Biochemist: The target is a luciferase domain-containing protein from an unclassified Rhodococcus, possibly just one domain of it.

Target sequence: MAPYPIPHRQTGDTAGPEGVAALSGLLESYASASEGRMYMARSRFERRGEALFVADDFRTTPVLRKSGGELVHVHSGDGSLHVVTDLSDAQAIIDAGWGELHPLAGRPLVGLPEPYVLLYSPRDKGDLRQISLIVDRVVRSALQRPS

Starting minibinder: SLFEREARRLAELSEEILRMAYESGIASRLEFNFLMEYIDYIREALDEGEDVREQLDYARMIYRNIRALL

Computed backbone of the complex, before any changes:
Amino acid sequence: MAPYPIPHRQTGDTAGPEGVAALSGLLESYASASEGRMYMARSRFERRGEALFVADDFRTTPVLRKSGGELVHVHSGDGSLHVVTDLSDAQAIIDAGWGELHPLAGRPLVGLPEPYVLLYSPRDKGDLRQISLIVDRVVRSALQRPS
Amino acid sequence: SLFEREARRLAELSEEILRMAYESGIASRLEFNFLMEYIDYIREALDEGEDVREQLDYARMIYRNIRALL
Repeated sequence: MAPYPIPHRQTGDTAGPEGVAALSGLLESYASASEGRMYMARSRFERRGEALFVADDFRTTPVLRKSGGELVHVHSGDGSLHVVTDLSDAQAIIDAGWGELHPLAGRPLVGLPEPYVLLYSPRDKGDLRQISLIVDRVVRSALQRPS
Repeated sequence: SLFEREARRLAELSEEILRMAYESGIASRLEFNFLMEYIDYIREALDEGEDVREQLDYARMIYRNIRALL
């Protein structure tokens, strides 16, 4: 099912509550393991839920500074995610069919980072593994330079 | 508190300027809906006593962006 443009959410083939909990737990685990480089806080860009942030001193790219550090959040209603990526990761996600650009990414008035990518909801454990690997890549890319 | 009063004032100003941008054709329907939902979210978070500092920083940027285009 194609997502609605606003709110940018998936309309079908959504994750169940266990999938949402697994993704939320994954984000919390990155924050806990990050030695202060990442933290959980309320999303800047979404009404609900918490997001994984890169701490101020570690926002080494223009896109992370534009996002105010927000990197990933999970939508509690369907298990889809928005992620802040570099261009090459965004292209790989889209080409592999795991996501699409936010329709307002790059619009000056809105001020969302570009690229800003919707990752589709995992439908089963196989999808969950793939989405988790993508999130891991996004996190590692965001922190790559300091270590 | 002073912080809460400042935050609510920013939400009011942001809504006002966003409506002006929409009525003048500067903001599209999609942009208007996205940003209005965000302003409502800030109000809800303030009513619940949540820390909205990050959200207010984004709101200030939005306000400046709109004002620059008017």

Where is the site?

Structural biologist: It spans the target's arginine-rich Ala41 to Arg48 stretch, a loop and helix from His102 to Leu112, and Pro5, Ile6 and Phe53. All structures and outcomes here are computed predictions, not measurements.

Biochemist: What happens with glutamine in place of the binder's Tyr41, in helix 2, and asparagine in place of Glu54, in helix 3?

Structural biologist: Predicted binding is improved, making this variant the incumbent, the design to beat. The start has no reliable placement; now Gln41 rests against target Arg47, while Asn54 hydrogen-bonds to the Arg42 backbone and contacts Arg44. Neither substitution can be credited alone.

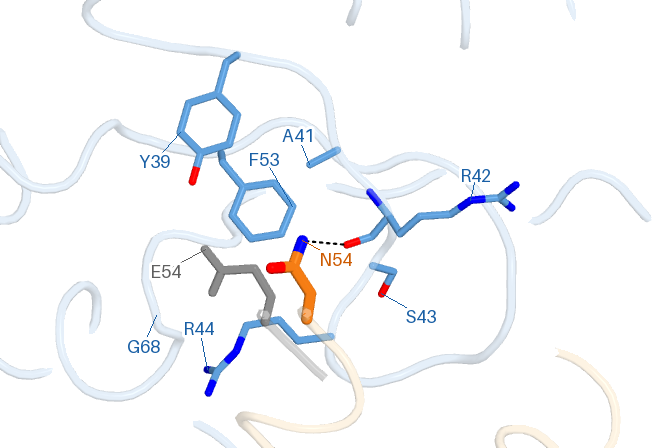
Asparagine in place of Glu54 near target Arg42 and Arg44, with the old side chain gray, the new orange and the target blue. The close-ups each come from a single predicted structure, whose polar contacts are dashed; only those that persist from model to model count as bonds in the text.

Biochemist: And lysine in place of Asn65, in helix 3?

Structural biologist: The calculation disfavors it. Asn65 hydrogen-bonds to the backbone of target Pro108 and lies against Leu109; with lysine, the binder has no dependable pose. A long, charged side chain probably suits that close approach poorly.

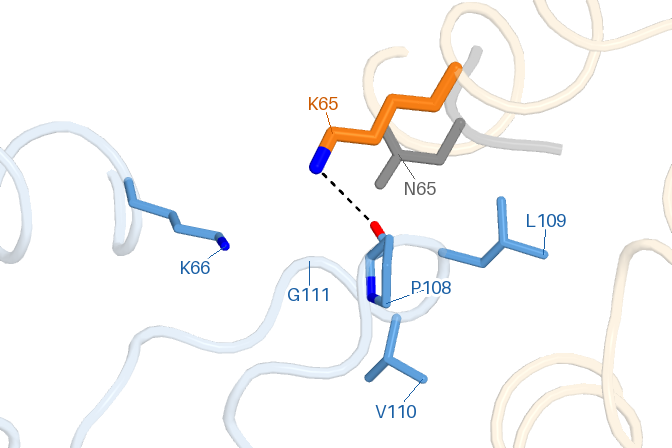
Lysine in place of Asn65, near target Pro108 and Leu109.

Biochemist: What about leucine in place of Glu48, isoleucine in place of Tyr58 and valine in place of Asn65?

Structural biologist: Predicted binding is greatly reduced, and the docking becomes uncertain. These hydrocarbon side chains cannot reproduce Glu48's salt bridge with target Arg48, or the hydrogen bonds from Tyr58 and Asn65 to the Val110 and Pro108 backbones.

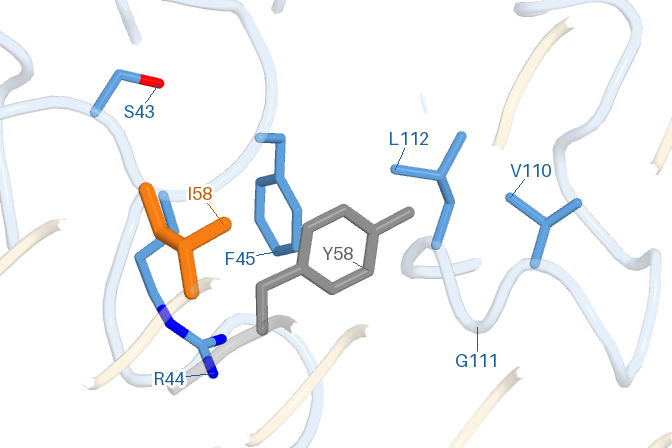
Isoleucine in place of Tyr58, overlaid on the earlier pose near target Phe45 and Val110.

Biochemist: Phenylalanine in place of Glu31, in helix 2, with serine in place of Gln55, in helix 3?

Structural biologist: That pair is strongly disfavored by the calculation, leaving no trustworthy placement. In the incumbent, Glu31 pairs with target Arg107, and Gln55 hydrogen-bonds to the Ser43 and Arg47 backbones. Phenylalanine lacks the charge, and serine may lack the reach.

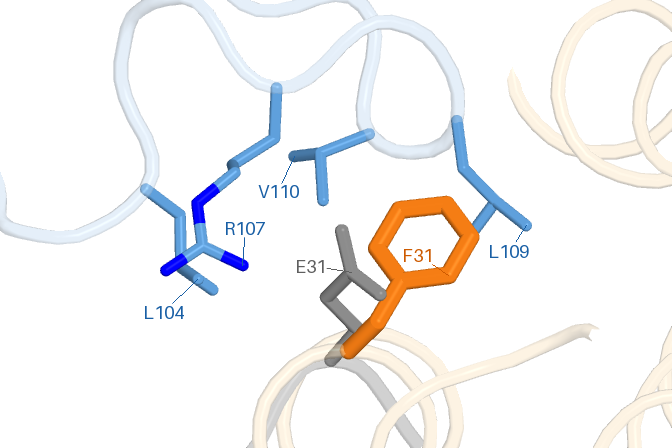
Phenylalanine in place of Glu31, overlaid on the earlier pose near target Arg107 and Val110.

Biochemist: How about aspartate in place of Leu30, glycine in place of Asn54 and asparagine in place of Gln55?

Structural biologist: Predicted binding is essentially unchanged, so the incumbent stays. Position 30 loses most of its contact with target Leu104, and Gly54 gives up the Arg42 bond, but Asn55 hydrogen-bonds to the backbone of Ser43, Arg44 and Glu46. Losses and gains may cancel.

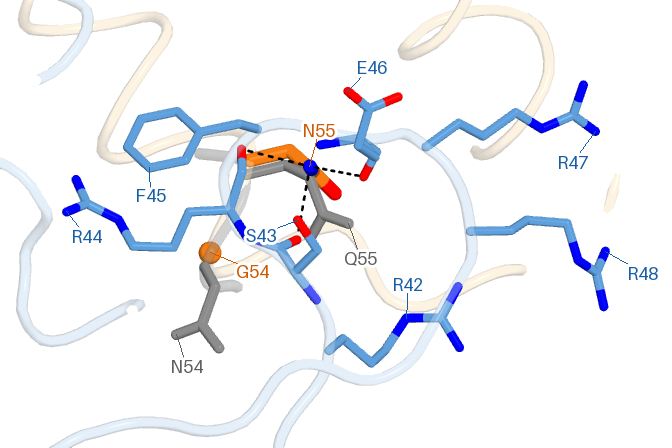
Asparagine in place of Gln55 and glycine in place of Asn54, beside target Arg42 to Arg48.

Biochemist: Suppose serine goes in place of both Gln41 and Asn54, with asparagine in place of Gln55?

Structural biologist: Predicted binding stays about level. Ser41 still meets target Arg47, Ser54 keeps the Arg42 backbone bond, and Asn55 bonds to the Ser43 backbone, though not Arg47's. Smaller polar residues apparently cover much the same ground.

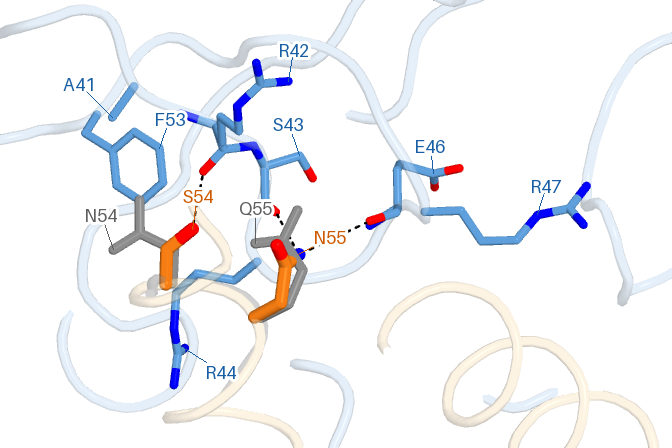
Asparagine in place of Gln55 and serine in place of Asn54, near target Arg42 and Ser43.

Biochemist: Around the loop between helices 2 and 3, what of tyrosine in place of Glu48, aspartate in place of Glu50 and asparagine in place of Asp51?

Structural biologist: Predicted binding is reduced, with no settled pose. In the incumbent, Glu48 forms a salt bridge with target Arg48, and Glu50 with Arg42 and Arg48. Removing negative charge and shortening the remaining acid plausibly weakens that pairing.

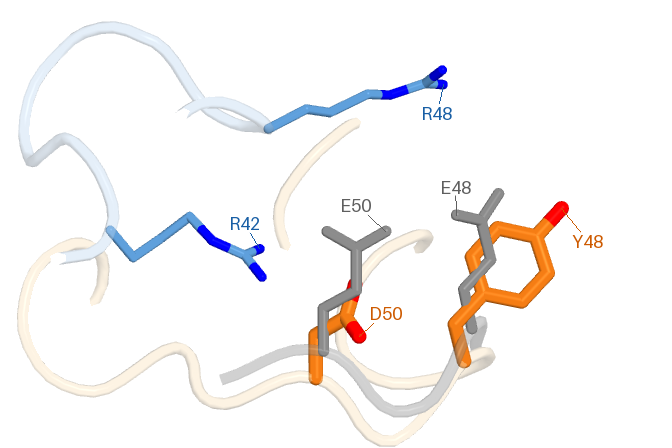
Aspartate in place of Glu50 and tyrosine in place of Glu48, near target Arg42 and Arg48.

Biochemist: And serine in place of Gln41, with aspartate in place of Asn54?

Structural biologist: This variant is disfavored by the calculation and cannot be placed reliably. Ser41 is tolerated in another combination, so suspicion falls on Asp54. Despite the nearby arginines, its carboxylate may be a poor partner for the target's Arg42 backbone, since it cannot donate a hydrogen bond.

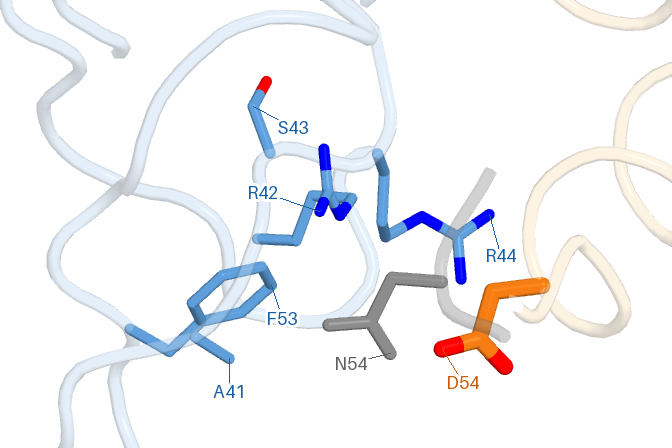
Aspartate in place of Asn54, near target Arg42 and Arg44.

Biochemist: What does tyrosine in place of Phe34, in helix 2, do alongside alanine in place of Leu69, near the binder's end?

Structural biologist: Predicted binding is improved, and both carry forward. The ring stays against target His102, Leu104 and Val110, exchanging Leu112 for Ile6. Ala69 only grazes Leu109, which binder Glu31 now contacts, and Gln55 loses its Ser43 bond. The gain could come from either substitution.

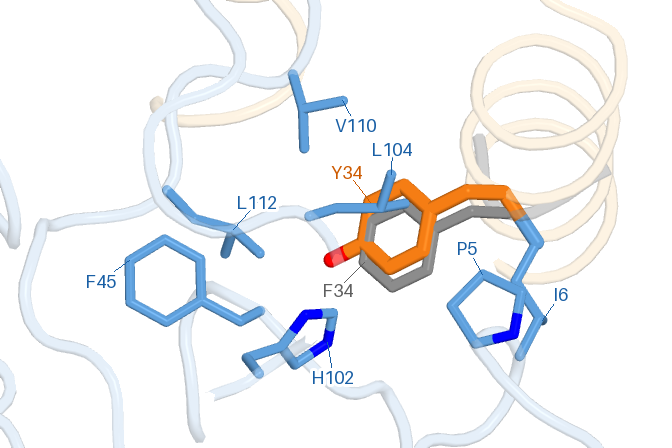
Tyrosine in place of Phe34, among target Ile6, His102, Leu104 and Val110.

Biochemist: Threonine in place of Ser28, in a loop, and glutamine in place of Met61, in helix 3?

Structural biologist: The calculation favors them, giving a new incumbent. Thr28 skims target Arg107 as serine does, and Gln61 drops methionine's faint contacts with Lys66 and Gly111. Binder Leu35 gains contact with Val110, but the substituted residues' own contacts offer no explanation.

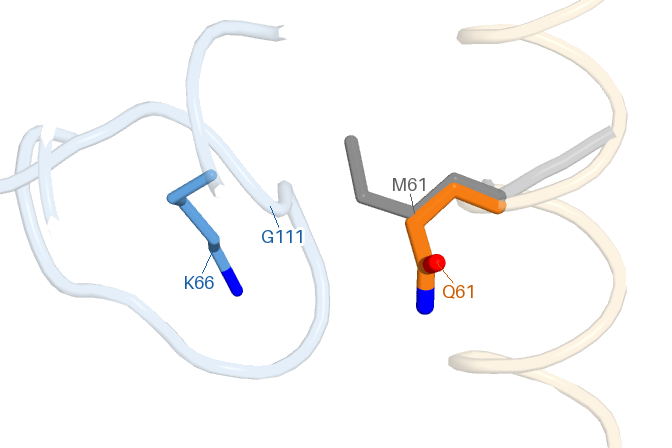
Glutamine in place of Met61, near target Lys66 and Gly111.

Biochemist: What about aspartate in place of both Asn33 and Glu37, in helix 2, with methionine back in place of Gln61?

Structural biologist: Predicted binding is much the same, so none is kept. Position 33 still brushes target Ile6, and 37 still leans on it. Met61 settles against Gly111 and Gln41 bonds to the Arg47 backbone, without net benefit.

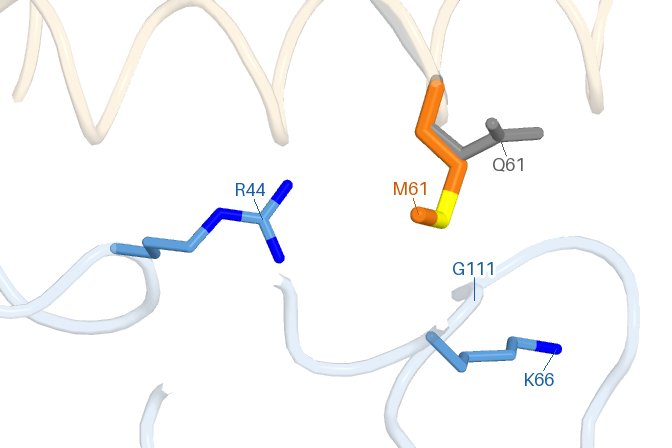
Methionine in place of Gln61, near target Gly111.

Biochemist: And the same two aspartates with leucine in place of Ala59, in helix 3?

Structural biologist: Here predicted binding is improved, and all three are kept. The Ile6 contacts persist, and position 59 has no consistent target contact before or after. Binder Gln55 gains a bond to the Glu46 backbone, while Leu35 leaves Leu109. Leucine might steady the binder's fold, but that is conjecture.

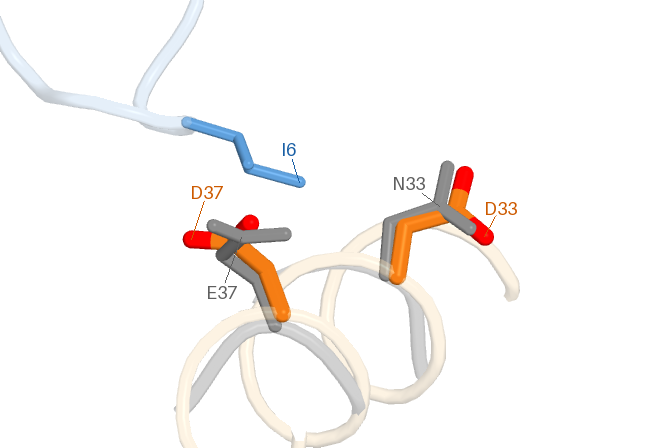
Aspartate in place of Glu37 and Asn33, beside target Ile6.

Biochemist: Valine in place of Ile62, in helix 3?

Structural biologist: Predicted binding is effectively unchanged, and isoleucine stays. Either residue only lightly touches target Leu109 and Val110, so the missing carbon probably matters little.

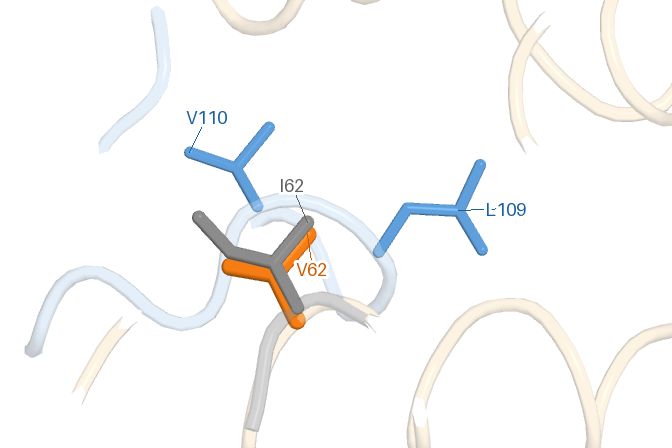
Valine in place of Ile62, near target Leu109 and Val110.

Biochemist: Glutamine in place of Glu31?

Structural biologist: That reduces predicted binding. The salt bridge with target Arg107 gives way to a hydrogen bond to the Pro108 backbone, and binder Tyr34 and Leu35 lose some packing. Since the shapes are so similar, charge appears to matter here.

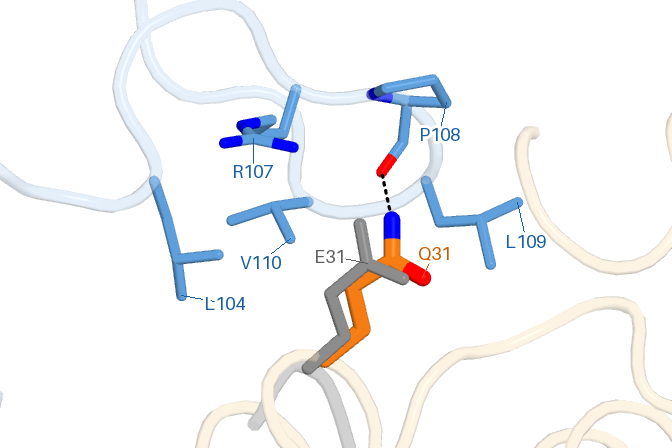
Glutamine in place of Glu31, near target Arg107 and Pro108.

Biochemist: What about asparagine in place of Gln55, on its own?

Structural biologist: It is favored by the calculation and joins the incumbent. Gln55 hydrogen-bonds to the target backbone at Ser43 and Glu46; Asn55 keeps those and adds Arg44. The shorter amide seems to fit this loop more closely.

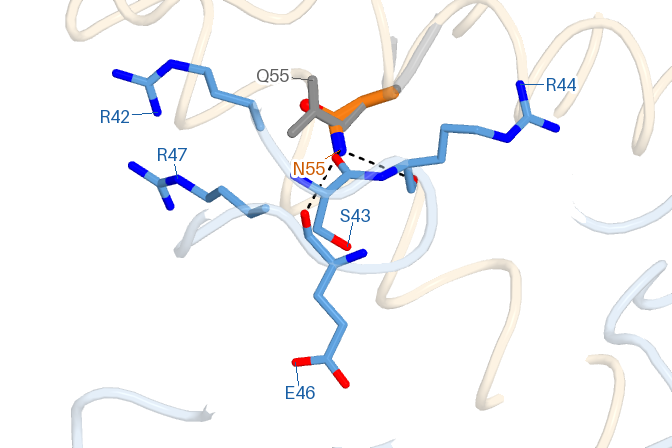
Asparagine in place of Gln55, beside target Ser43, Arg44 and Glu46.

Biochemist: And glutamate in place of Asn55?

Structural biologist: Predicted binding is sharply reduced. Glu55 forms a salt bridge with target Arg47 but forfeits the backbone bonds, and binder Glu44 and Glu48 lose their own bridges to that arginine. The new acid apparently competes for an already paired partner.

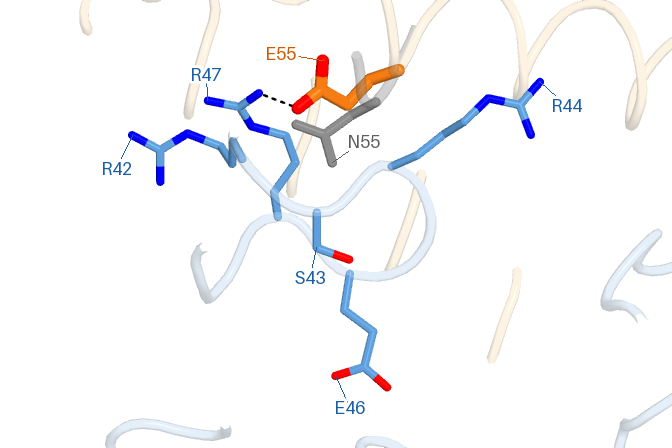
Glutamate in place of Asn55, near target Ser43 and Arg47.

Biochemist: What of lysine in place of Glu48, phenylalanine in place of Asn54 and valine in place of Asn55?

Structural biologist: The calculation disfavors this heavily. Lys48 loses the salt bridge with target Arg47, as expected from reversing the charge. Phe54 lies against Arg42 and Arg47, and Val55 against Arg47, but such packing seems a poor exchange for the asparagines' backbone bonds.

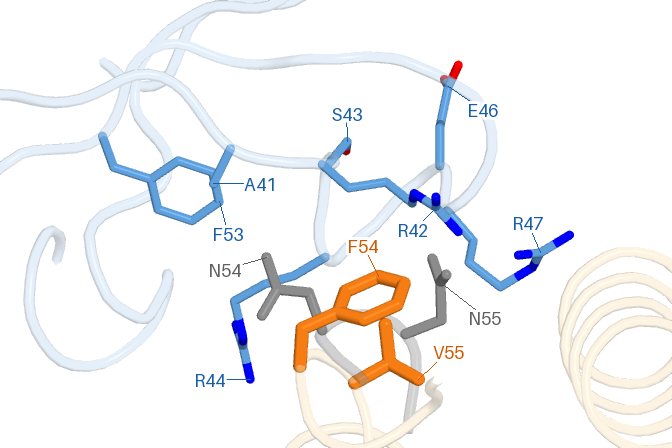
Phenylalanine in place of Asn54 and valine in place of Asn55, near target Arg42 and Arg47.

Biochemist: Which design is best overall?

Structural biologist: The incumbent carrying Thr28, Asp33, Tyr34, Asp37, Gln41, Asn54, Asn55, Leu59, Gln61 and Ala69. Its predicted binding is greatly improved over the start, with a confidently modelled interface.

Final sequence: SLFEREARRLAELSEEILRMAYESGIATRLEFDYLMDYIDQIREALDEGEDVRNNLDYLRQIYRNIRAAL

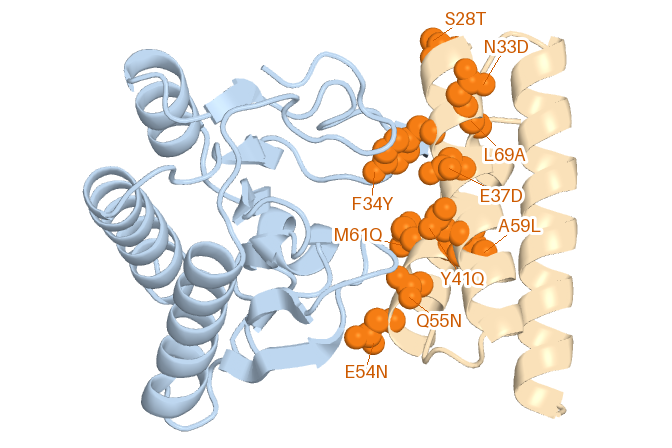
The final complex, target pale blue and binder pale orange, with side chains that differ from the start as orange spheres.

Biochemist: So what does this target want from a binder?

Structural biologist: The predictions favor neutral amides against exposed target backbone: binder Asn54 at Arg42, Asn55 along Ser43, Arg44 and Glu46, and Asn65 at Pro108 and Leu109. They favor acids facing arginines, with Glu31 at target Arg107, and Glu44, Glu48 and Glu50 around Arg47.

Between these, the modelled binder's Leu30, Tyr34, Leu35 and Ile66 cover the hydrophobic surface formed by target Leu104, Leu109 and Val110. Binder Tyr38 and Tyr58 combine ring contact with target Phe45 and hydrogen bonds to nearby backbone.

The predictions argue against neutralizing Glu31, or putting glutamate at 55 or lysine at 65. Less certainly, because these substitutions come in groups, they discourage aspartate at 54, removing the acid at 48, and replacing the backbone-bonding residues with hydrophobic ones.